# Fitting an antibody to a helical surface of mixed chemistry

How does an antibody cover a small nonpolar patch when charged side chains stand in and around it? Burying the nonpolar part is favorable, but a charge that loses its water needs a new partner. That was the problem at this mostly helical site on a Panicoideae protein containing a bifunctional inhibitor/plant lipid transfer protein/seed storage helical domain.

The target sequence: MSPNVMLQLLVFSLVFTMFTTHQALGEKDCYHERDSVKHDCKKTIKINHPYDPPTAECIGAVKLSDMVCICRILTTDDEKEISVPKLLRLAEECNRPVPAGSKCGSQTVGH

The starting antibody Fv: VH: QVQLVQSGAEVKKPGASVKVSCKASGYTFTKFFINWMRQAPGQGLEWMGWIYPNNGKTTYADKFQGRVTFTLDTSISTAYMELSRLRSDDTAVYYCARENLLPGALAYWGQGTLVTVSS VL: DVVMTQSPLSLPVTLGQPASISCRSSQSYVNSSGNSYLHWYLQKPGQSPQLLIYLASKRASGVPDRFSGSGSGTDFTLKISRVEAEDVGVYYCMQEGPNYYTFGQGTKLEIK

The two are predicted to dock like this:
């Protein structure tokens, strides 16, 4: 393998890594928002229970949150604790609707 | 009974900072968002952002991101707005207002604080 | 970004006559119950703004019933059935968006 080919592959790899790192650095971090909503809204959105009206603390947590981002990072373990349909209803009621067609955890938001 | 009382007028030079206070009374300070607005002389209202006293988290309007900081002293039910690197076009009356949670209408306003930025 | 457009920007009105103010939003924010996140404020001369109408059509506490709001989606109207001297001031619409608020330019209502 010629030195020029090795250099070209190295430069391409470095540029690709820098590009992907730049893209990742621009991505929103909402893990703390997810944890806050899960904690403060548990009574409203927990599985196997009716939808309870949200408390002021729950409403505040949702209003501070990027609900599209939270939907993107939800895990299977999260869905064992909270109901995605209830989370989507809560988001709508707080003027933080998740658009139809978006992913929310394991689900796609309905039309 | 809900009352928001702001600090007095300020005169500043370009490049300085100003800190406006907003003391709340008549309700549980930590339950409701405090919003900040400004109004340049003869101009309309402009939203600057909010702070939630429950946890101190903030959202800033894009125009002010990097120049404005909202803070709290919950022991005296007071919110603060600090605007840095002042320019002459920052001359305005600055308002705090308490937001209702749902909807986020601004039901209670402070009396306003005139900030004049001049050489 | 949301753009809010009010018209007219200046509204001279004869005392006792009706007045109408238009507000148009570049984006629609409506909940599943059909409520629009659009609020109206009045700023009387020398005073802070006061909430007049919320959710497009609901009167705030203490607001006289001569004030009414209507509209949905992107087009909203504030009406005063009979203008009184105390109604003088600047009227603002405000769109409540997710994570931000946007005010209209204001409509200055004056008595002819």
């Amino acid at each position: 393998m010629s030195p020029n080919v090795m250099l070209q592959l190295l430069v391409f790899s470095l540029v690709f890594t820098m590009f992907t790192t730049h893209q990742a650095l621009g991505e929103k971090d909402c893990y703390h928002e997810r944890d806050s909503v899960k904690h403060d809204c548990k009574k409203t959105i927990k599985i196997n229970h009716p939808y309870d009206p949200p408390t002021a603390e729950c409403i505040g947590a949702v209003k501070l949150s990027d609900m599209v981002c939270i939907c993107r990072i939800l895990t299977t373990d999260d869905e064992k604790e909270i109901s995605v349909p209830k989370l989507l209803r809560l988001a709508e009621e707080c003027n933080r609707p998740v658009p139809a067609g978006s992913k929310c955890g394991s689900q796609t938001v309905g039309h | 009974q809900v009352q928001l009382v702001q600090s007095g007028a300020e005169v500043k030079k370009p490049g300085a900072s100003v800190k406006v206070s907003c003391k709340a009374s008549g309700y549980t300070f930590t339950k409701f968002f405090i919003n900040w607005m400004r109004q340049a002389p003869g101009q309309g209202l402009e939203w600057m952002g909010w702070i939630y006293p429950n946890n101190g988290k903030t959202t800033y309007a894009d125009k002010f991101q990097g120049r404005v900081t909202f803070t709290l002293d919950t022991s005296i039910s007071t919110a603060y707005m600090e605007l840095s690197r002042l320019r002459s076009d920052d001359t305005a009356v600055y308002y705090c207002a308490r937001e209702n949670l749902l909807p986020g209408a601004l039901a209670y306003w402070g009396q306003g604080t005139l900030v004049t930025v001049s050489s | 970004d949301v753009v809010m457009t009010q018209s007219p920007l200046s509204l001279p009105v004869t005392l006792g006559q009706p007045a109408s103010i238009s507000c148009r939003s570049s984006q629609s924010y409506v909940n599943s119950s059909g409520n629009s996140y659009l609020h109206w404020y009045l700023q009387k001369p020398g005073q802070s703004p006061q909430l007049l109408i919320y959710l497009a059509s609901k009167r705030a506490s203490g607001v006289p019933d001569r004030f009414s709001g209507s509209g949905s989606g992107t087009d909203f109207t504030l009406k005063i059935s009979r203008v009184e001297a105390e109604d003088v001031g600047v009227y603002y619409c405000m769109q409540e968006g997710p994570n931000y608020y946007t005010f209209g330019q204001g409509t200055k209502l004056e008595i002819k």

All structures here were modeled, so take every effect on binding as a prediction rather than a measurement. H: and L: mark the antibody's heavy and light chains, and residues without a prefix belong to the target. Numbering runs sequentially along each chain. Each mutant was made from, and compared with, the best design so far, which we will call the reference.

## The heavy-chain loops and CDR-L3

We begin with H:Asn54→Lys and H:Leu101→Gly, made together. The asparagine, in CDR-H2, had no lasting contact with the target. The leucine, in CDR-H3, lay against Ala56 and Ile59, and its backbone hydrogen-bonded to Lys63. Under these mutations, predicted affinity went up, and the mutant became the reference.

H:Lys54 formed a salt bridge with Asp40. H:Gly101 gave up the leucine's packing but kept the backbone bond, while H:Lys31 settled against Ala56. The new charge pair may have helped, as may the extra room in CDR-H3, but we cannot divide the credit.

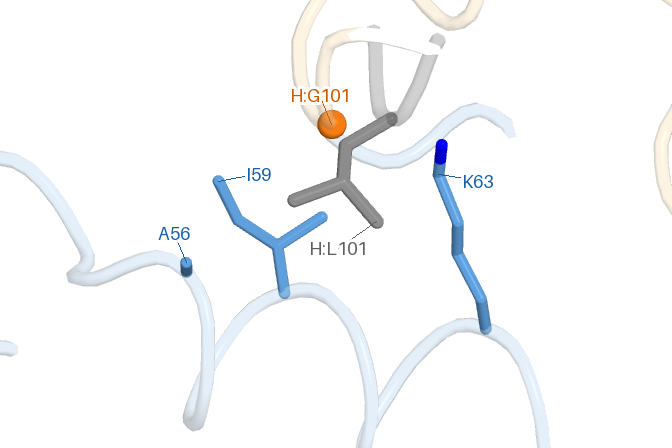
H:Leu101→Gly, with the old side chain in gray, the new residue in orange, and the target's Ala56, Ile59 and Lys63 in blue. Each close-up shows one of several predicted models, with close polar atoms joined by dashes; the text follows the consensus of the predictions, so the two can differ.

L:Gly97→Ser changed a CDR-L3 residue that only grazed Asn95 and Arg96. This mutant was predicted to bind better, and it was carried forward. The serine merely brushed Asn95, so the contacts did not explain the gain. Since serine allows fewer backbone conformations than glycine, it may have steadied the loop.

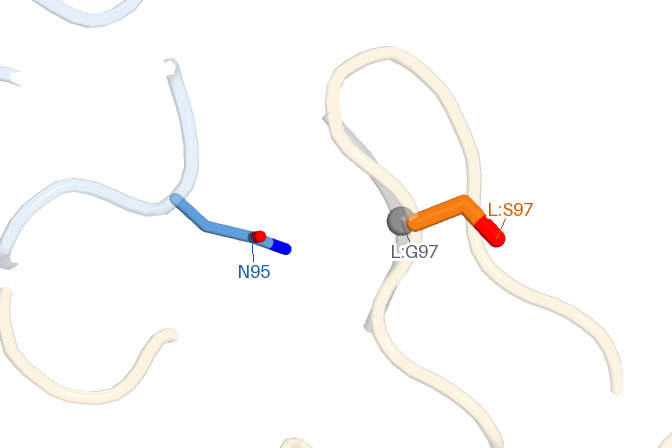
L:Gly97→Ser beside the target's Asn95.

## CDR-H2 and CDR-L1

H:Tyr52→Ile replaced a CDR-H2 ring that lay across Gly60 and Leu64. With this mutation, binding was expected to be far poorer. Isoleucine reached Gly60 but not Leu64, and the surroundings shifted: H:Lys31 and H:Phe32 lost contacts, while H:Phe33 and H:Trp50 gained some. A glycine leaves a shallow hollow on a helix, and a broad ring probably covered it and the leucine one turn away better than a short, branched chain could.

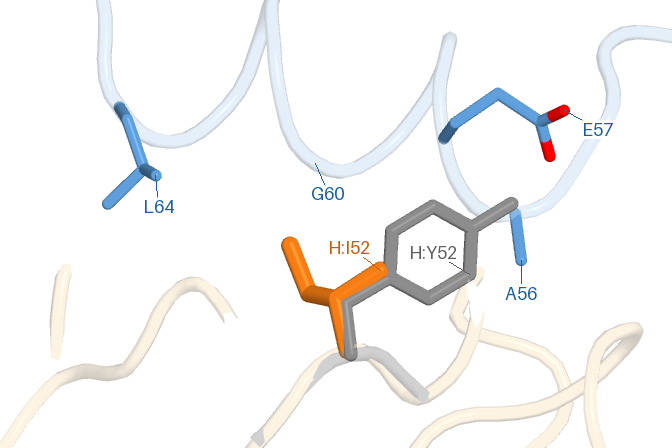
H:Tyr52→Ile near Ala56, Glu57, Gly60 and Leu64, with the old binder laid onto the new pose.

In CDR-L1, L:Tyr37→Thr removed a tyrosine that rested on Asn95 and hydrogen-bonded to the backbone of Glu92 and Glu93. The mutant's computed binding fell far short of the reference. Threonine made neither bond and scarcely reached Asn95. It still had a hydroxyl, but probably lacked the length and surface to fill this space.

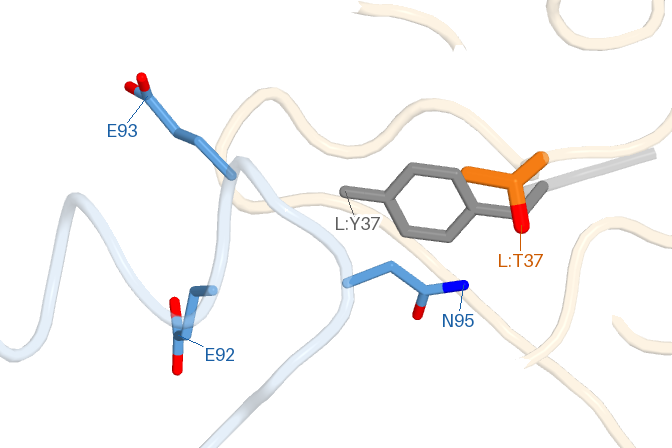
L:Tyr37→Thr facing Glu92, Glu93 and Asn95.

In the same loop, L:Ser32→Lys altered a residue whose backbone bonded to Glu92. The prediction left binding essentially untouched, and the reference stayed. Lysine kept that bond and added packing against Glu92, with no salt bridge. A main-chain contact can survive a change of side chain, which may explain the tolerance.

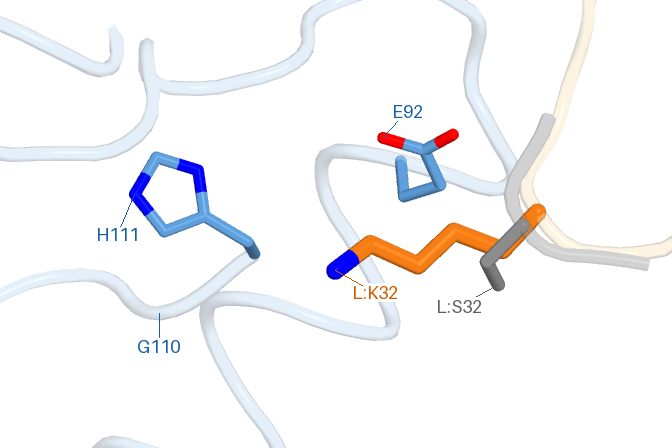
L:Ser32→Lys with the target's Glu92, Gly110 and His111.

## Around Ile59, Lys63 and Asn95

H:Phe33→His came with H:Leu102→Glu. The phenylalanine, in CDR-H1, covered Gly60, Lys63 and Leu64, and the leucine, in CDR-H3, nestled among Ile59, Glu93 and Cys94. Under this pair, predicted affinity dropped steeply. The antibody could not be placed reliably, so there were no new contacts to read. Both mutations made a nonpolar contact polar, and glutamate may have been repelled by Glu93, but either could have caused the loss.

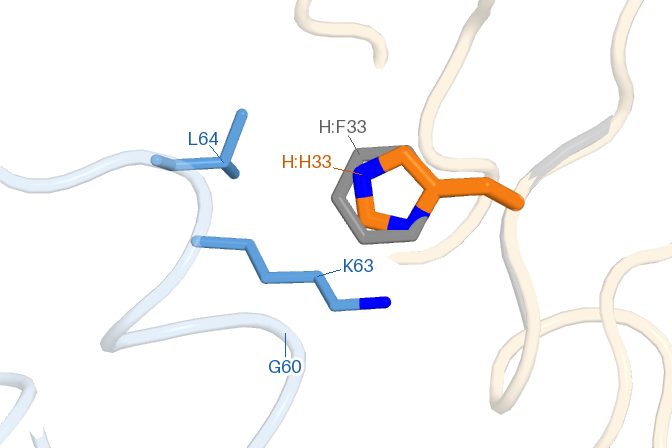
H:Phe33→His near Gly60, Lys63 and Leu64, with the mutant laid onto the earlier design's pose.

H:Leu102→Phe, on its own, put a ring where leucine had met Ile59, Glu93 and Cys94. The mutant was predicted to bind worse. Phenylalanine kept only Ile59, H:Lys31 left Ala56, and Lys63 exchanged its hydrogen bond to the H:Gly101 backbone for one to L:Tyr101. Being hydrophobic was apparently not enough here; leucine's shape seemed to matter too.

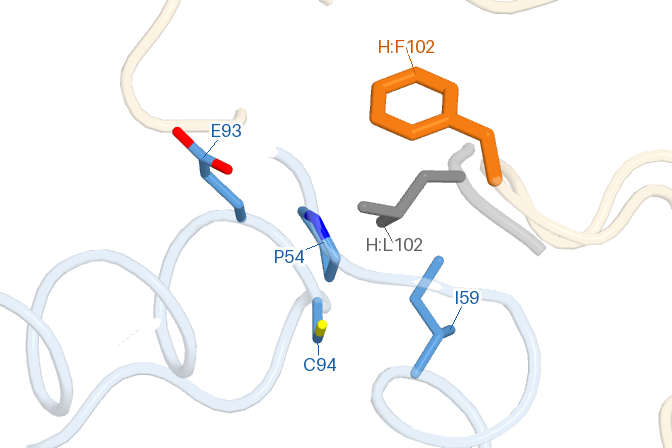
H:Leu102→Phe among Pro54, Ile59, Glu93 and Cys94.

On the light chain, L:Asn31→His was paired with L:Glu96→His. The CDR-L1 asparagine skimmed Glu92, and the CDR-L3 glutamate bonded through its backbone to Asn95. With both mutations, binding was expected to be much poorer. No trustworthy arrangement of the complex emerged. The rings may have crowded the site, or the lost negative charge may have mattered, but neither mutation was isolated.

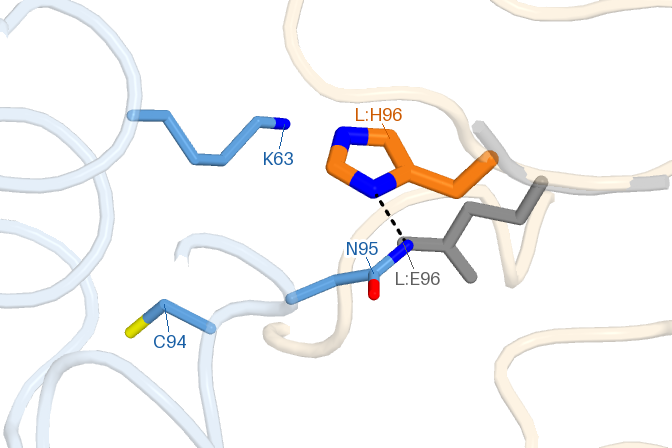
L:Glu96→His near Lys63, Cys94 and Asn95.

H:Phe33→Tyr added a hydroxyl to the ring over Gly60, Lys63 and Leu64, while H:Gly104→Arg enlarged a CDR-H3 residue that just reached Lys63. This double mutant's modeled binding lagged far behind the reference, and its placement was uncertain. A bulky cation beside Lys63 was one plausible cause, and a hydroxyl buried without a partner was another.

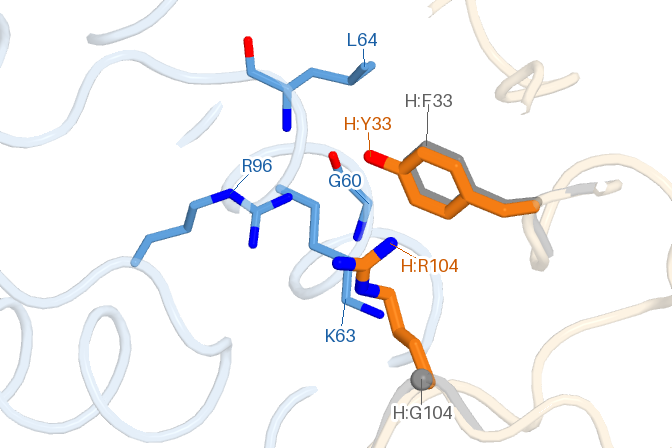
H:Phe33→Tyr and H:Gly104→Arg near Gly60, Lys63, Leu64 and Arg96, with the mutant laid onto the earlier design's pose.

## Over Gly60 and Leu64

H:Tyr52→Leu was combined with L:Asn31→Ser, changing the ring over Gly60 and Leu64 and the glancing contact with Glu92. Binding was predicted to be compromised. Yet leucine still touched both helix residues, and serine still grazed Glu92, so the contacts gave no explanation. Leucine may have fitted less closely than a flat ring, though the serine could also have contributed.

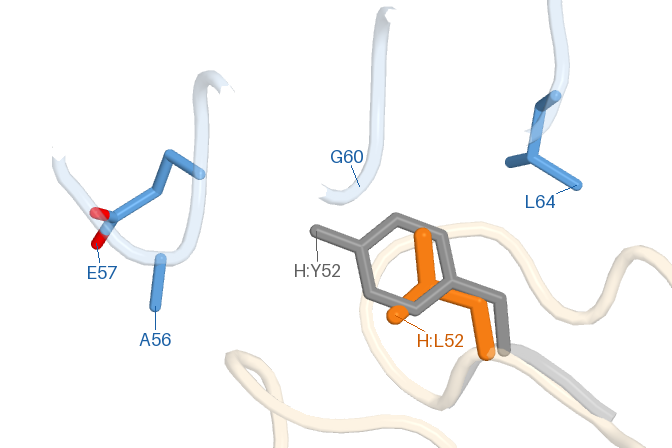
H:Tyr52→Leu beside Ala56, Glu57, Gly60 and Leu64.

H:Tyr52→Asn and L:Tyr37→Thr together replaced the tyrosine on Gly60 and Leu64 and the one on Asn95 and the Glu92–Glu93 backbone. Under these mutations, computed affinity fell sharply, and the model offered no dependable binding geometry. The threonine alone had already been very costly, so we learned little about the asparagine.

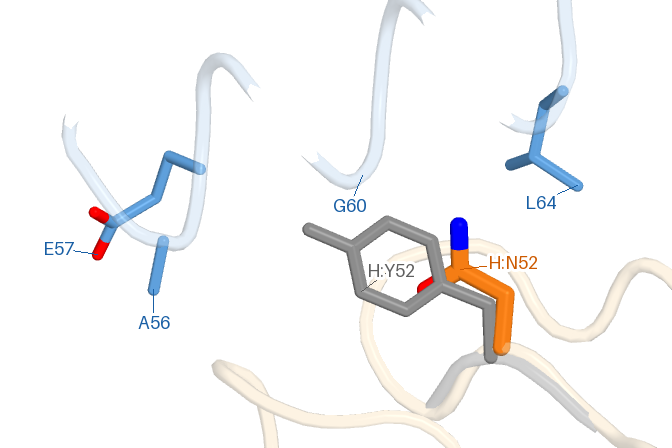
H:Tyr52→Asn near Ala56, Glu57, Gly60 and Leu64, with the mutant laid onto the earlier design's pose.

H:Tyr52→His offered a different ring in place of the one spanning Gly60 and Leu64. This mutant was predicted to bind far worse. Histidine held Leu64 but lost Gly60, and a new hydrogen bond from H:Lys57 to the Leu64 backbone did not compensate. Taken together, the mutants suggested that this position needed a ring larger and less polar than histidine's.

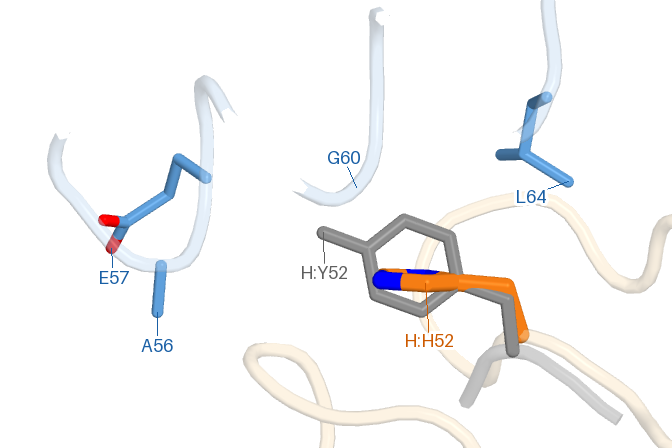
H:Tyr52→His with Ala56, Glu57, Gly60 and Leu64.

## CDR-L3 and CDR-H3

L:Glu96→Gln removed the charge, with little change of shape, from the residue whose backbone bonded to Asn95. With glutamine there, binding was expected to be poorer. The backbone bond survived, while Lys63 again switched from H:Gly101 to L:Tyr101. That exchange need not have been the cause. The glutamate may instead have offered a longer-range attraction to Lys63.

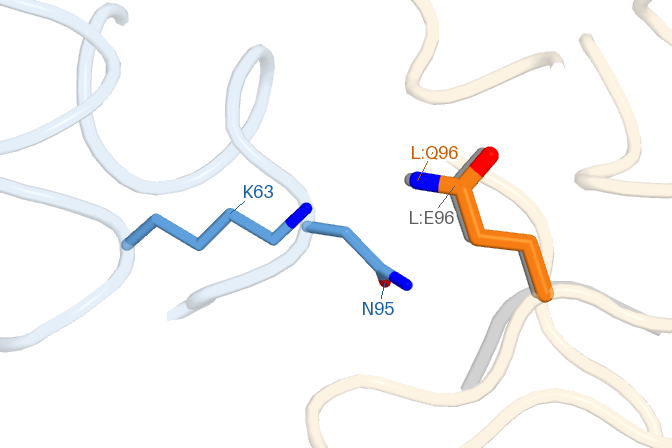
L:Glu96→Gln beside Lys63 and Asn95.

H:Gly101→Arg put a long side chain on a residue that had met Lys63 through its backbone alone. In the prediction, this mutant underperformed the reference by a wide margin. Arginine lay on Ala56 and Ile59, as the starting leucine had, but lost the bond to Lys63. H:Lys54 replaced H:Lys31 against Glu57, and H:Phe32 left Ala56. Bulk and positive charge so near Lys63 probably cost more than the packing returned.

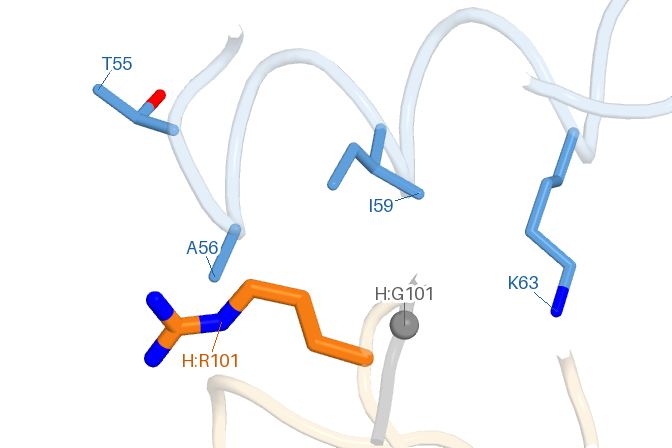
H:Gly101→Arg among Thr55, Ala56, Ile59 and Lys63.

## From Glu92 to Arg96

L:Asn31→Ile made the residue skimming Glu92 nonpolar. Modeled binding was left about where it had been, and the mutation was not kept. Isoleucine sat more fully against Glu92, while L:Pro98 gained contact with Asn95 and lost its backbone bond to Arg96. These small changes may have canceled out.

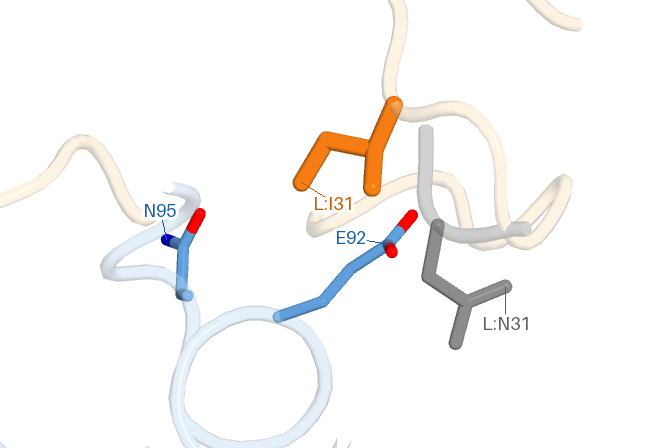
L:Asn31→Ile near Glu92 and Asn95.

H:Trp50→Asp replaced a CDR-H2 tryptophan that made only faint contact with Arg96. Under this mutation, predicted affinity went down. Aspartate found no stable contact, even with that oppositely charged arginine. The tryptophan may have been supporting neighboring antibody side chains, a role its slight contact with the target would not reveal.

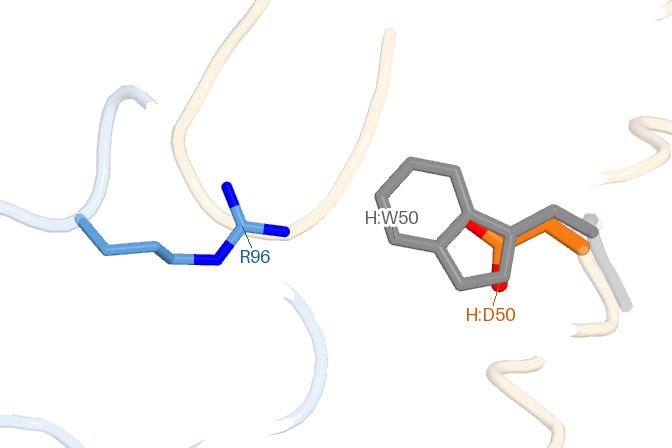
H:Trp50→Asp with the target's Arg96.

L:Tyr37→Phe took the hydroxyl off the tyrosine that lay on Asn95 and bonded to the Glu92 and Glu93 backbone. The mutant was predicted to bind better, and it became the reference. Both bonds disappeared, but the ring stayed on Asn95. L:Ser32 gained packing against Glu92, as did L:Pro98 against Asn95, and Lys63 switched from H:Gly101 to L:Tyr101.

Compare this with threonine at the same position. The ring appeared to be the useful part, and the hydroxyl's bonds may not have repaid the cost of taking it out of water.

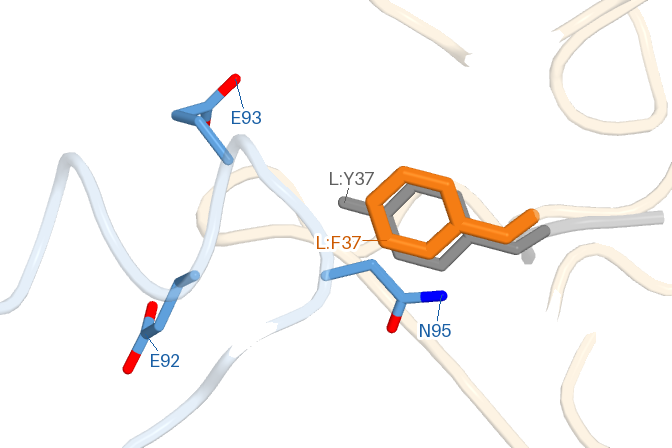
L:Tyr37→Phe facing Glu92, Glu93 and Asn95.

## The whole interface

That mutant was the best of the series, carrying H:Asn54→Lys, H:Leu101→Gly, L:Gly97→Ser and L:Tyr37→Phe. Its interface was modeled with confidence, and its predicted binding was far better than the starting design's.

The final Fv sequence: VH: QVQLVQSGAEVKKPGASVKVSCKASGYTFTKFFINWMRQAPGQGLEWMGWIYPKNGKTTYADKFQGRVTFTLDTSISTAYMELSRLRSDDTAVYYCARENGLPGALAYWGQGTLVTVSS VL: DVVMTQSPLSLPVTLGQPASISCRSSQSYVNSSGNSFLHWYLQKPGQSPQLLIYLASKRASGVPDRFSGSGSGTDFTLKISRVEAEDVGVYYCMQESPNYYTFGQGTKLEIK

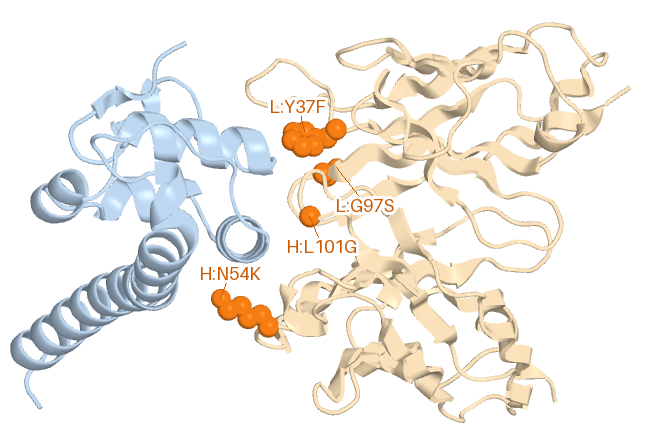
The final complex, with the target in pale blue, the antibody in pale orange, and side chains that differ from the start as orange spheres.

So what did this target want? The predictions favored aromatic cover over Gly60 and Leu64, supplied by H:Tyr52 and H:Phe33, although the latter was never changed alone. They favored leucine at H:102 against Ile59, Glu93 and Cys94, and a plain phenyl ring at L:37 against Asn95.

Around that packing, the favored design gave the target's charges partners: H:Glu99 for Lys63, H:Lys54 for Asp40, and H:Lys31 for Glu57. It also had glycine at H:101, serine at L:97, an acid at L:96 and tryptophan at H:50, while L:31 and L:32 each tolerated a quite different side chain.

The predictions argued against shrinking the rings at H:52 and L:37, placing a ring at H:102, or bringing arginine close to Lys63. They favored a close fit at the nonpolar contacts, even when that meant giving up a hydrogen bond.